Target, a WYL domain-containing protein from Clostridia (possibly a single domain of it): MKIVMKPIEMIAWFSKDGIATPVRYKLEGKVIKVEQVTSRSEEKLAGNRMIIYRCQSEINGELRPFELKYELRTCKWYLFKL

Starting antibody Fv: VH: QVQLQESGPGLVKPSETLSLTCTVSGGSLNTFLLGWGWIRQPPGKGLEWIGSIDHSGTTYYNPSLKSRVTISVDTSKNQFSLKMNSMTAADTAVYYCARVLLLYPFGSDIIRDARVSYWGQGTLVTVSS VL: QSALTQPPSVSGAPGQRVAISCTGSSANIGGGVEVHWYQQLPRTAPKLLIYGNDFRWSGVPDRFSGSQSGTSASLVITGLQPEDEADYFCQSWDISLNAIVFGTGTKVTVL

Computed backbone of the complex, before any changes:
Amino acid sequence: MKIVMKPIEMIAWFSKDGIATPVRYKLEGKVIKVEQVTSRSEEKLAGNRMIIYRCQSEINGELRPFELKYELRTCKWYLFKL
Amino acid sequence: QVQLQESGPGLVKPSETLSLTCTVSGGSLNTFLLGWGWIRQPPGKGLEWIGSIDHSGTTYYNPSLKSRVTISVDTSKNQFSLKMNSMTAADTAVYYCARVLLLYPFGSDIIRDARVSYWGQGTLVTVSS
Amino acid sequence: QSALTQPPSVSGAPGQRVAISCTGSSANIGGGVEVHWYQQLPRTAPKLLIYGNDFRWSGVPDRFSGSQSGTSASLVITGLQPEDEADYFCQSWDISLNAIVFGTGTKVTVL
């Protein structure tokens, strides 16, 4: 997968415990469904907490892996790896 | 592009076992998250799911058929199969093989998205003496 | 209820809008399970049309749209075309049965 770290618009579902699940995001005018999250982990670089989501979705008839990041301090989402 | 092709007999005698094989091309059967399934359609009627096998080897069967259905995978031939015992006239249908996704929320084993993304052409199986 | 309920038929003139309902239960559509729609042209295999409630499969025109609310889902065809004459099936997972369940099917007739 290729690192891109692109800021994206995200619709996410938050549980009552504040745990975020990405649902759908925009990329180049298209809405991309987040279908299967296969792992969720936290990284902390210089005190900056990020949640890493490894995902799979059926895009154009093919299963495609990708990675998302959620930055806790800013509430911003990034498409991290394609 | 993934393609699916059913093969097997078009005529089965009552009480005998149906055996169908689906050959997958343009992709690998053991691809992570992919599942494989069978769906049938009696002539002029709706669709009935028979069963599926997910990427981990877990099988799911229609409860009304479960006692007489087996789905298996042969990864060396890139094929998966259906066996259905004790066939009757009510089992006459077009049988489709399919690529199925069975997806669930992270940390859960409860399926929330089960879709049939690709279908074979279908093969008519007639049960007659 | 072991099947999703659909009207047997709907019809419309070319250019018009038709809607197909799909009614389930709390064990399937109402349980947060996503709905998929298939188009079956005469004498052909079904093809995936709408997935995940409202996403169009590759190559599907934007006149097809899907939605879900409560225990029900809907497929809408705007700008109805003669080639849209087909059978349409909704489909979901049923959590209580651990099974894929299909709708009863709807024949769309273009007048």

Heavy-chain residues carry the prefix H:, light-chain residues L:, and target residues no prefix. Numbering is sequential along each chain and follows no antibody scheme. All structures here are modeled, so every effect on binding is a prediction rather than a measurement.

The site is mostly β-strand, with N60 and G61 in a loop. In the starting design, the heavy chain covers E35 through R40, along with Q56, E58, G61 and L63, and CDR-H3 arginines pair with the acidic E35 and E58. The light chain meets the basic R24 and K33, covers V31, and also reaches E58 and G61.

## Design 1: H:L103G

H:L103G removes a CDR-H3 side chain that rests against E35 and Q36. From what the model says, the mutation likely diminishes binding by a wide margin. The complex cannot be placed with confidence, so no new contacts can be read. Glycine probably costs both the leucine's packing and some of the loop's rigidity. The starting design stands.

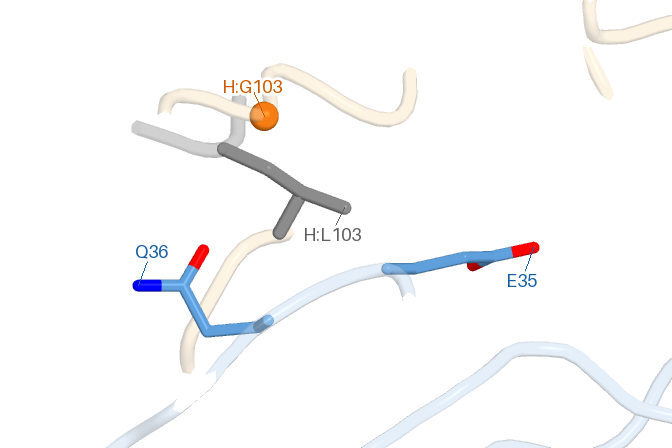
H:L103G beside E35 and Q36, with the old side chain in gray, the new residue in orange and target residues in blue. Here and below, any dashes link polar atoms that lie close in one sampled model; a bond that most other predictions lack is treated as absent in the text.

## Design 2: L:F55L

L:F55L replaces a CDR-L2 ring that lies across R24, V31 and K33. With this mutation, predicted binding suffers. Leucine reaches the same residues, and the backbone of L:G52 gains a hydrogen bond to R24. A flat ring may cover the valine and the long stems of the basic side chains better than a branched chain does. L:F55 stays.

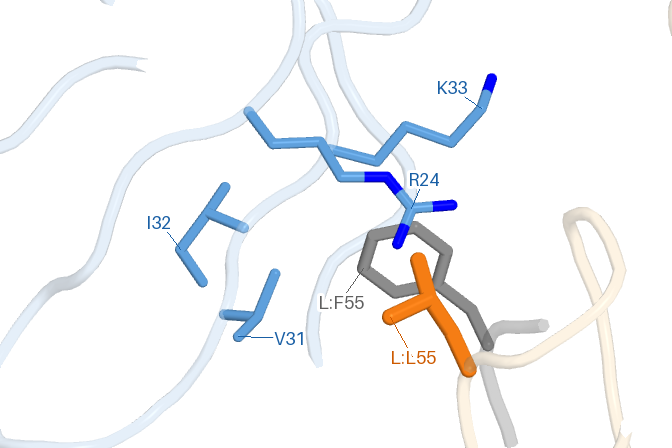
L:F55L with R24, V31, I32 and K33.

## Design 3: H:D54N

H:D54N turns an acid into an amide at a CDR-H2 position with no stable target contact. The computed verdict is stabilizing for binding. Asparagine makes no stable contact either, so the contacts do not explain the gain, though an indirect effect of removing the charge is possible. This becomes the best design so far.

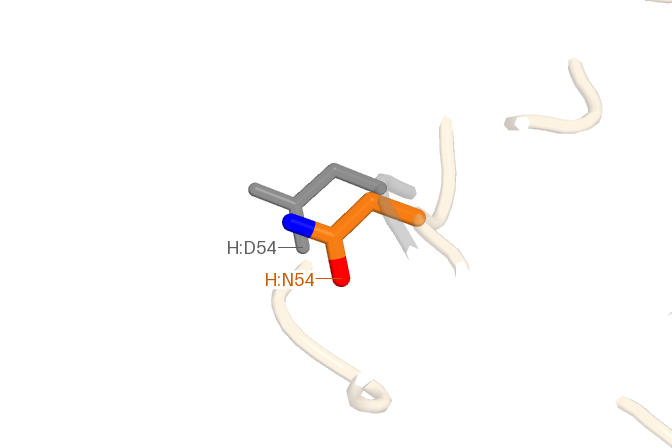
H:D54N, with no target residue near enough to draw.

## Design 4: H:L102I

H:L102I moves the branch point of a CDR-H3 side chain that has no lasting contact with the target. Predicted affinity for this variant goes up. Isoleucine only grazes Q36, while H:F32 loses its packing against T38 and H:L103 its packing against Q36. H:R115 also no longer sits near the like-charged K33. The β-branched residue may adjust the loop and ease that repulsion. The mutation is carried forward with H:D54N.

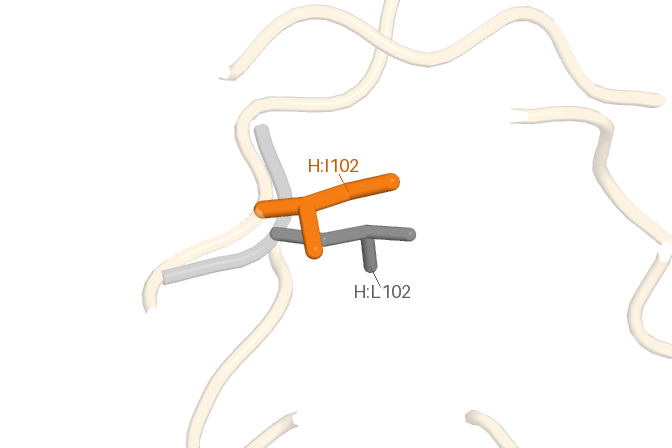
H:L102I, with no target residue within drawing range.

## Design 5: H:L33A

H:L33A shortens a CDR-H1 leucine nestled among Q36, Q56 and L63. The model indicates that binding likely weakens greatly. Alanine just brushes Q36 and Q56 and no longer reaches L63, and L:Y51 loses a contact with K33. H:F32 and H:L103 settle against Q36, and the H:F32 backbone hydrogen-bonds to Q56, but these apparently cannot replace the leucine's nonpolar bulk. H:L33 stays.

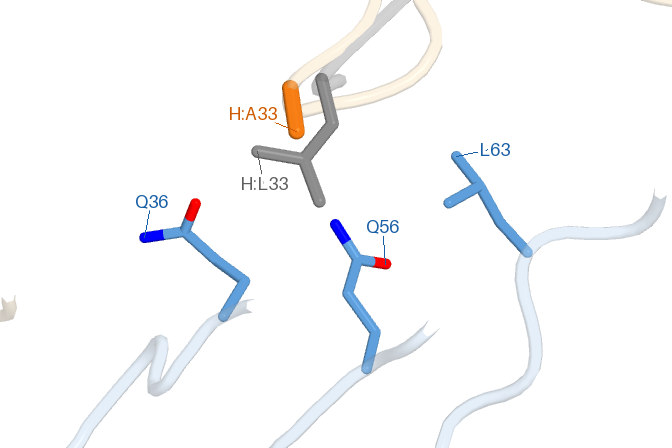
H:L33A with Q36, Q56 and L63.

## Design 6: L:G31A

L:G31A adds a methyl group in CDR-L1, where glycine has no consistent target contact. As modeled, binding is essentially unaffected. Alanine does not engage the target either, which suggests that the methyl is tolerated but has nothing to do. The mutation is not carried forward.

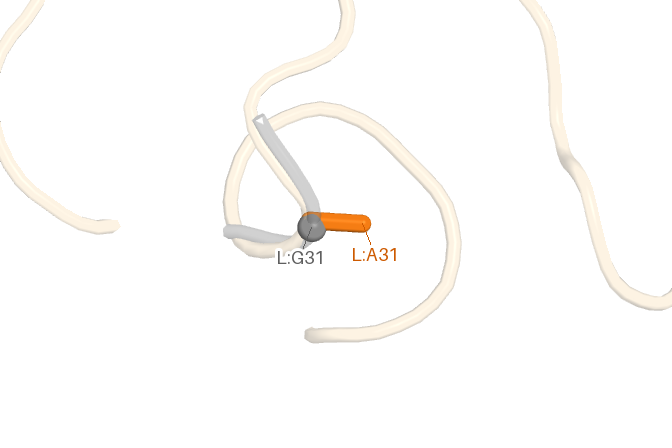
L:G31A, with no target residue close enough to show.

## Design 7: H:F32H

H:F32H puts a more polar ring in CDR-H1, where phenylalanine now only skims T38, Q56 and L63. The predicted verdict is roughly neutral for binding. Histidine skims the same residues, and contact this light probably does little to distinguish the rings. The best design so far keeps H:F32.

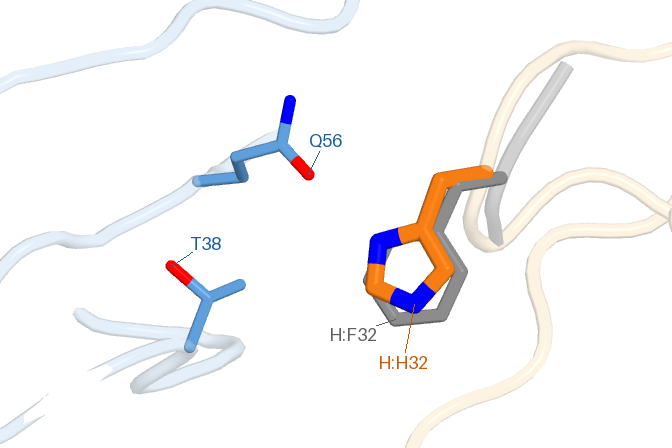
H:F32H with T38 and Q56.

## Design 8: L:Y51R

L:Y51R replaces a framework tyrosine that leans on K33. Predicted affinity goes down. Arginine gives up that packing and hydrogen-bonds to the backbone of E58, while H:F32 regains its hold on T38. The likely costs are the loss of a ring against the lysine and the arrival of a positive charge near it. L:Y51 is retained.

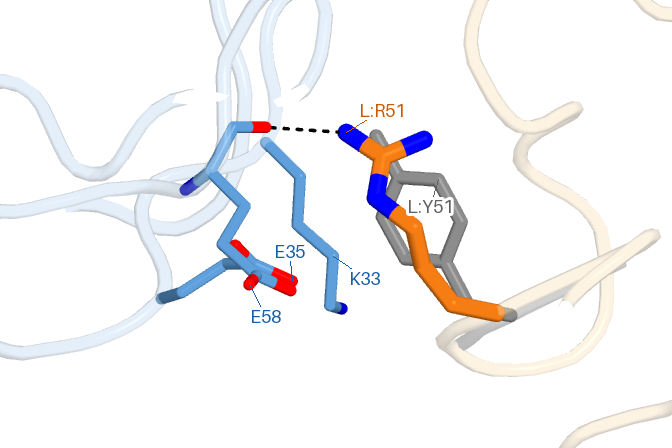
L:Y51R with K33, E35 and E58.

## Design 9: H:R115S

H:R115S exchanges the CDR-H3 arginine that forms salt bridges with E35 and E58 for a small, neutral residue. According to the model, this likely diminishes binding sharply. Serine makes no stable target contact, and E58 also loses its packing with H:L101 and its hydrogen bond with H:S117. The arginine appears both to match the acidic patch and to organize its neighbors around E58. It stays in place.

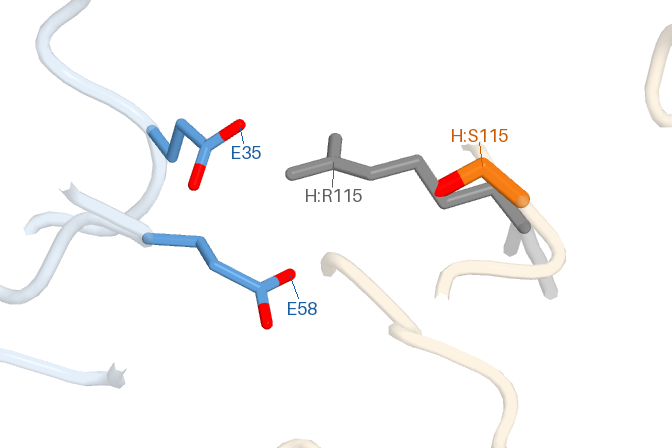
H:R115S with E35 and E58.

## Design 10: H:P105T

H:P105T replaces a CDR-H3 proline that has no persistent target contact. Here, predicted binding improves. Threonine has no such contact either, but H:R99 gains a hydrogen bond to the backbone of G61, while H:F106 comes away from T38 and L:S58 from N60. Releasing proline's backbone constraint may let the loop seat more favorably, though the contacts alone do not settle this. The mutation joins H:D54N and H:L102I in the best design so far.

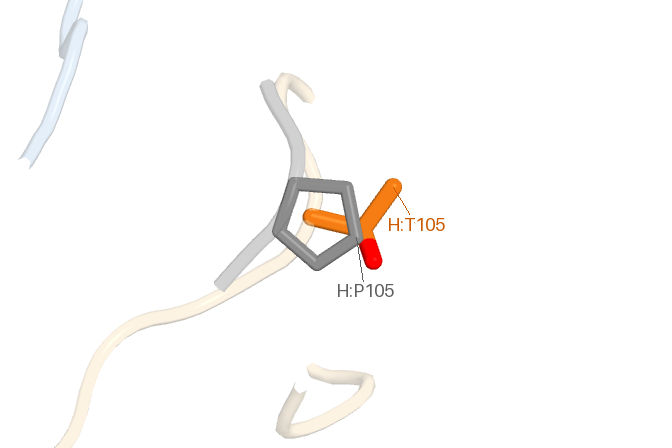
H:P105T, with no target residue near enough to appear.

## Design 11: H:R99H

H:R99H changes the CDR-H3 arginine that forms a salt bridge with E58 and now bonds to the G61 backbone. The computed verdict is strongly destabilizing for binding. Histidine makes only glancing contact with either residue. H:L33 loses Q36, H:L101 loses L63, and H:R112 loses a hydrogen bond to the E35 backbone. New packing of H:F106 on T38 and H:Y118 on N60 does not compensate. Shorter and mostly uncharged, histidine probably lacks the reach and charge that E58 calls for. H:R99 is kept.

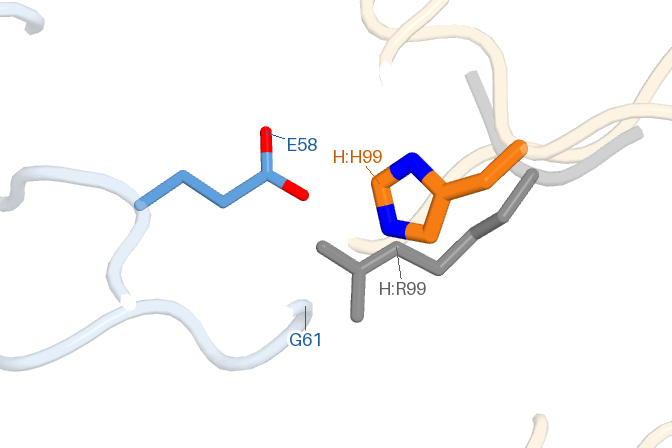
H:R99H with E58 and G61.

## Design 12: H:L101I

H:L101I reshapes a CDR-H3 side chain that sits against L63. Predicted affinity stays about the same. Isoleucine lies against E58 instead, and H:Y118 loses its hydrogen bond to the G61 backbone. A nonpolar residue of the same size seems to trade one contact for another at little net cost. The mutation is not adopted.

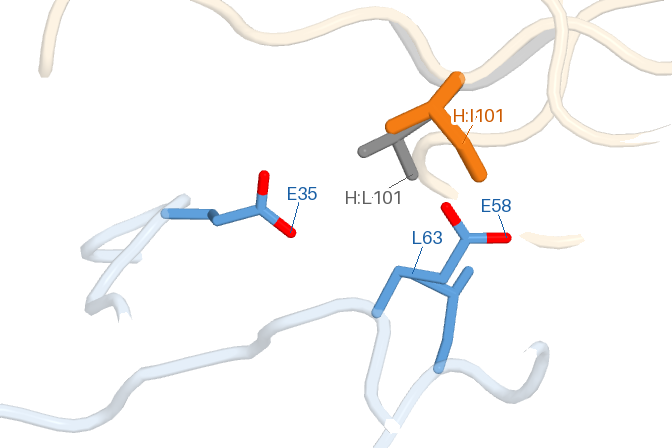
H:L101I with E35, E58 and L63.

## Design 13: L:F55E

L:F55E puts an acid in place of the ring spanning R24, V31 and K33. From what the model says, this likely reduces binding. Glutamate keeps only the packing against K33 and forms no salt bridge. L:D54 loses its salt bridge with R24, L:Y51 leaves K33, and H:R99 loses its bond to G61. In return, the L:G52 backbone bonds to K33, and H:F32 and H:F106 close on T38. Taken with L:F55L, this suggests that the spot favors a broad aromatic face despite its positive charge. L:F55 again stays.

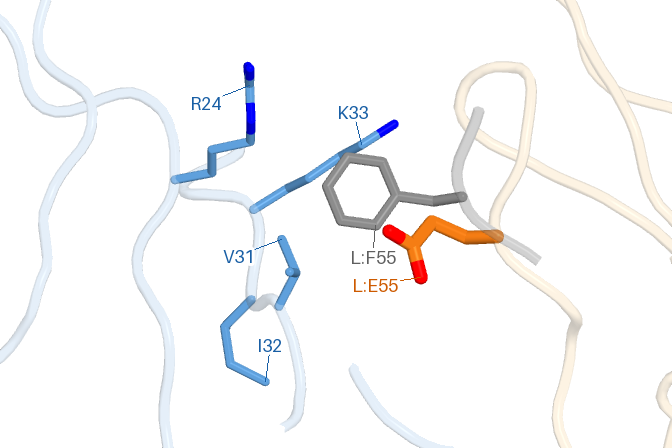
L:F55E with R24, V31, I32 and K33.

## Design 14: L:E34W

L:E34W swaps the CDR-L1 glutamate that forms a salt bridge with K33 for a large aromatic residue. In the prediction, binding suffers. Tryptophan rests on K33 and E35, while L:Y51 loses K33, H:L101 loses L63, and H:R99 loses its bond to G61. H:F106 returns to T38 and L:S58 to N60. The added surface seems a poor substitute for the charge pair, and it may crowd L:Y51. L:E34 is retained.

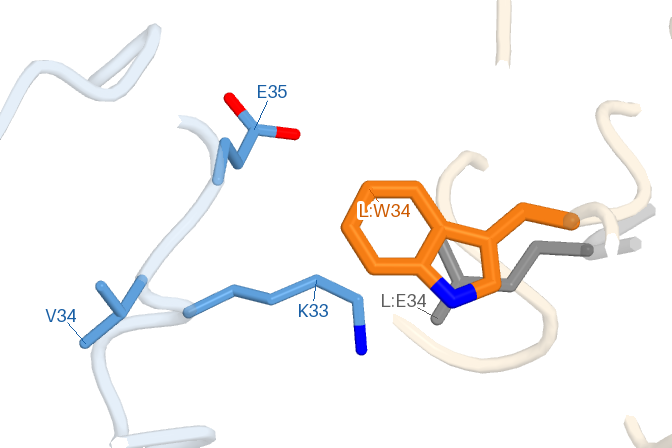
L:E34W with K33, V34 and E35.

## Design 15: H:Y104A

H:Y104A trims a CDR-H3 tyrosine that hydrogen-bonds to Q36 through its own backbone. The modeled verdict is heavily destabilizing for binding. Alanine loses that bond and scarcely reaches Q36. H:R99 loses its bond to G61, H:L101 leaves L63, and H:R115 again lies near the like-charged K33. H:D113 gains a salt bridge with K33 and H:F32 meets T38, without making up the difference. Since alanine has the same backbone groups, the ring probably helps hold the loop in its bonding position. H:Y104 stays.

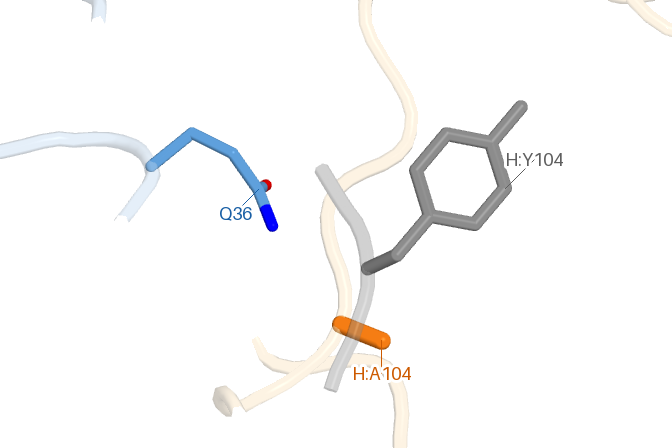
H:Y104A with Q36.

## Final design

The best design overall carries H:D54N, H:L102I and H:P105T: VH: QVQLQESGPGLVKPSETLSLTCTVSGGSLNTFLLGWGWIRQPPGKGLEWIGSINHSGTTYYNPSLKSRVTISVDTSKNQFSLKMNSMTAADTAVYYCARVLILYTFGSDIIRDARVSYWGQGTLVTVSS VL: QSALTQPPSVSGAPGQRVAISCTGSSANIGGGVEVHWYQQLPRTAPKLLIYGNDFRWSGVPDRFSGSQSGTSASLVITGLQPEDEADYFCQSWDISLNAIVFGTGTKVTVL

It is predicted to bind far better than the starting design, and its interface is modeled with confidence.

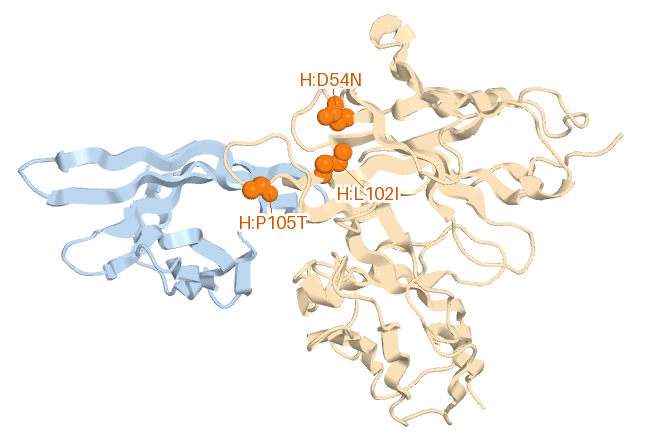
The final complex, with the target in pale blue, the binder in pale orange and the side chains introduced by H:D54N, H:L102I and H:P105T as orange spheres.

## What the target favors

The predictions favor charges matched to each side of the site: arginine at H:99 for E58, arginine at H:115 for E35 and E58, and glutamate at L:34 for K33. They also favor aromatic rings on the basic side, with L:Y51 against K33 and L:F55 across R24, V31 and K33. Leucine suits H:33, among Q36, Q56 and L63, and H:103, against E35. Tyrosine at H:104 appears to support the backbone bond to Q36.

The predicted gains come from positions with little or no target contact: asparagine at H:54, isoleucine at H:102 and threonine at H:105. Modest changes at H:32, H:101 and L:31 make little difference. The models argue against shrinking H:L33, H:L103 or H:Y104, giving up the salt bridges to E35, E58 or K33, and replacing the light-chain rings beside K33 with aliphatic or charged side chains, even when the charge looks complementary.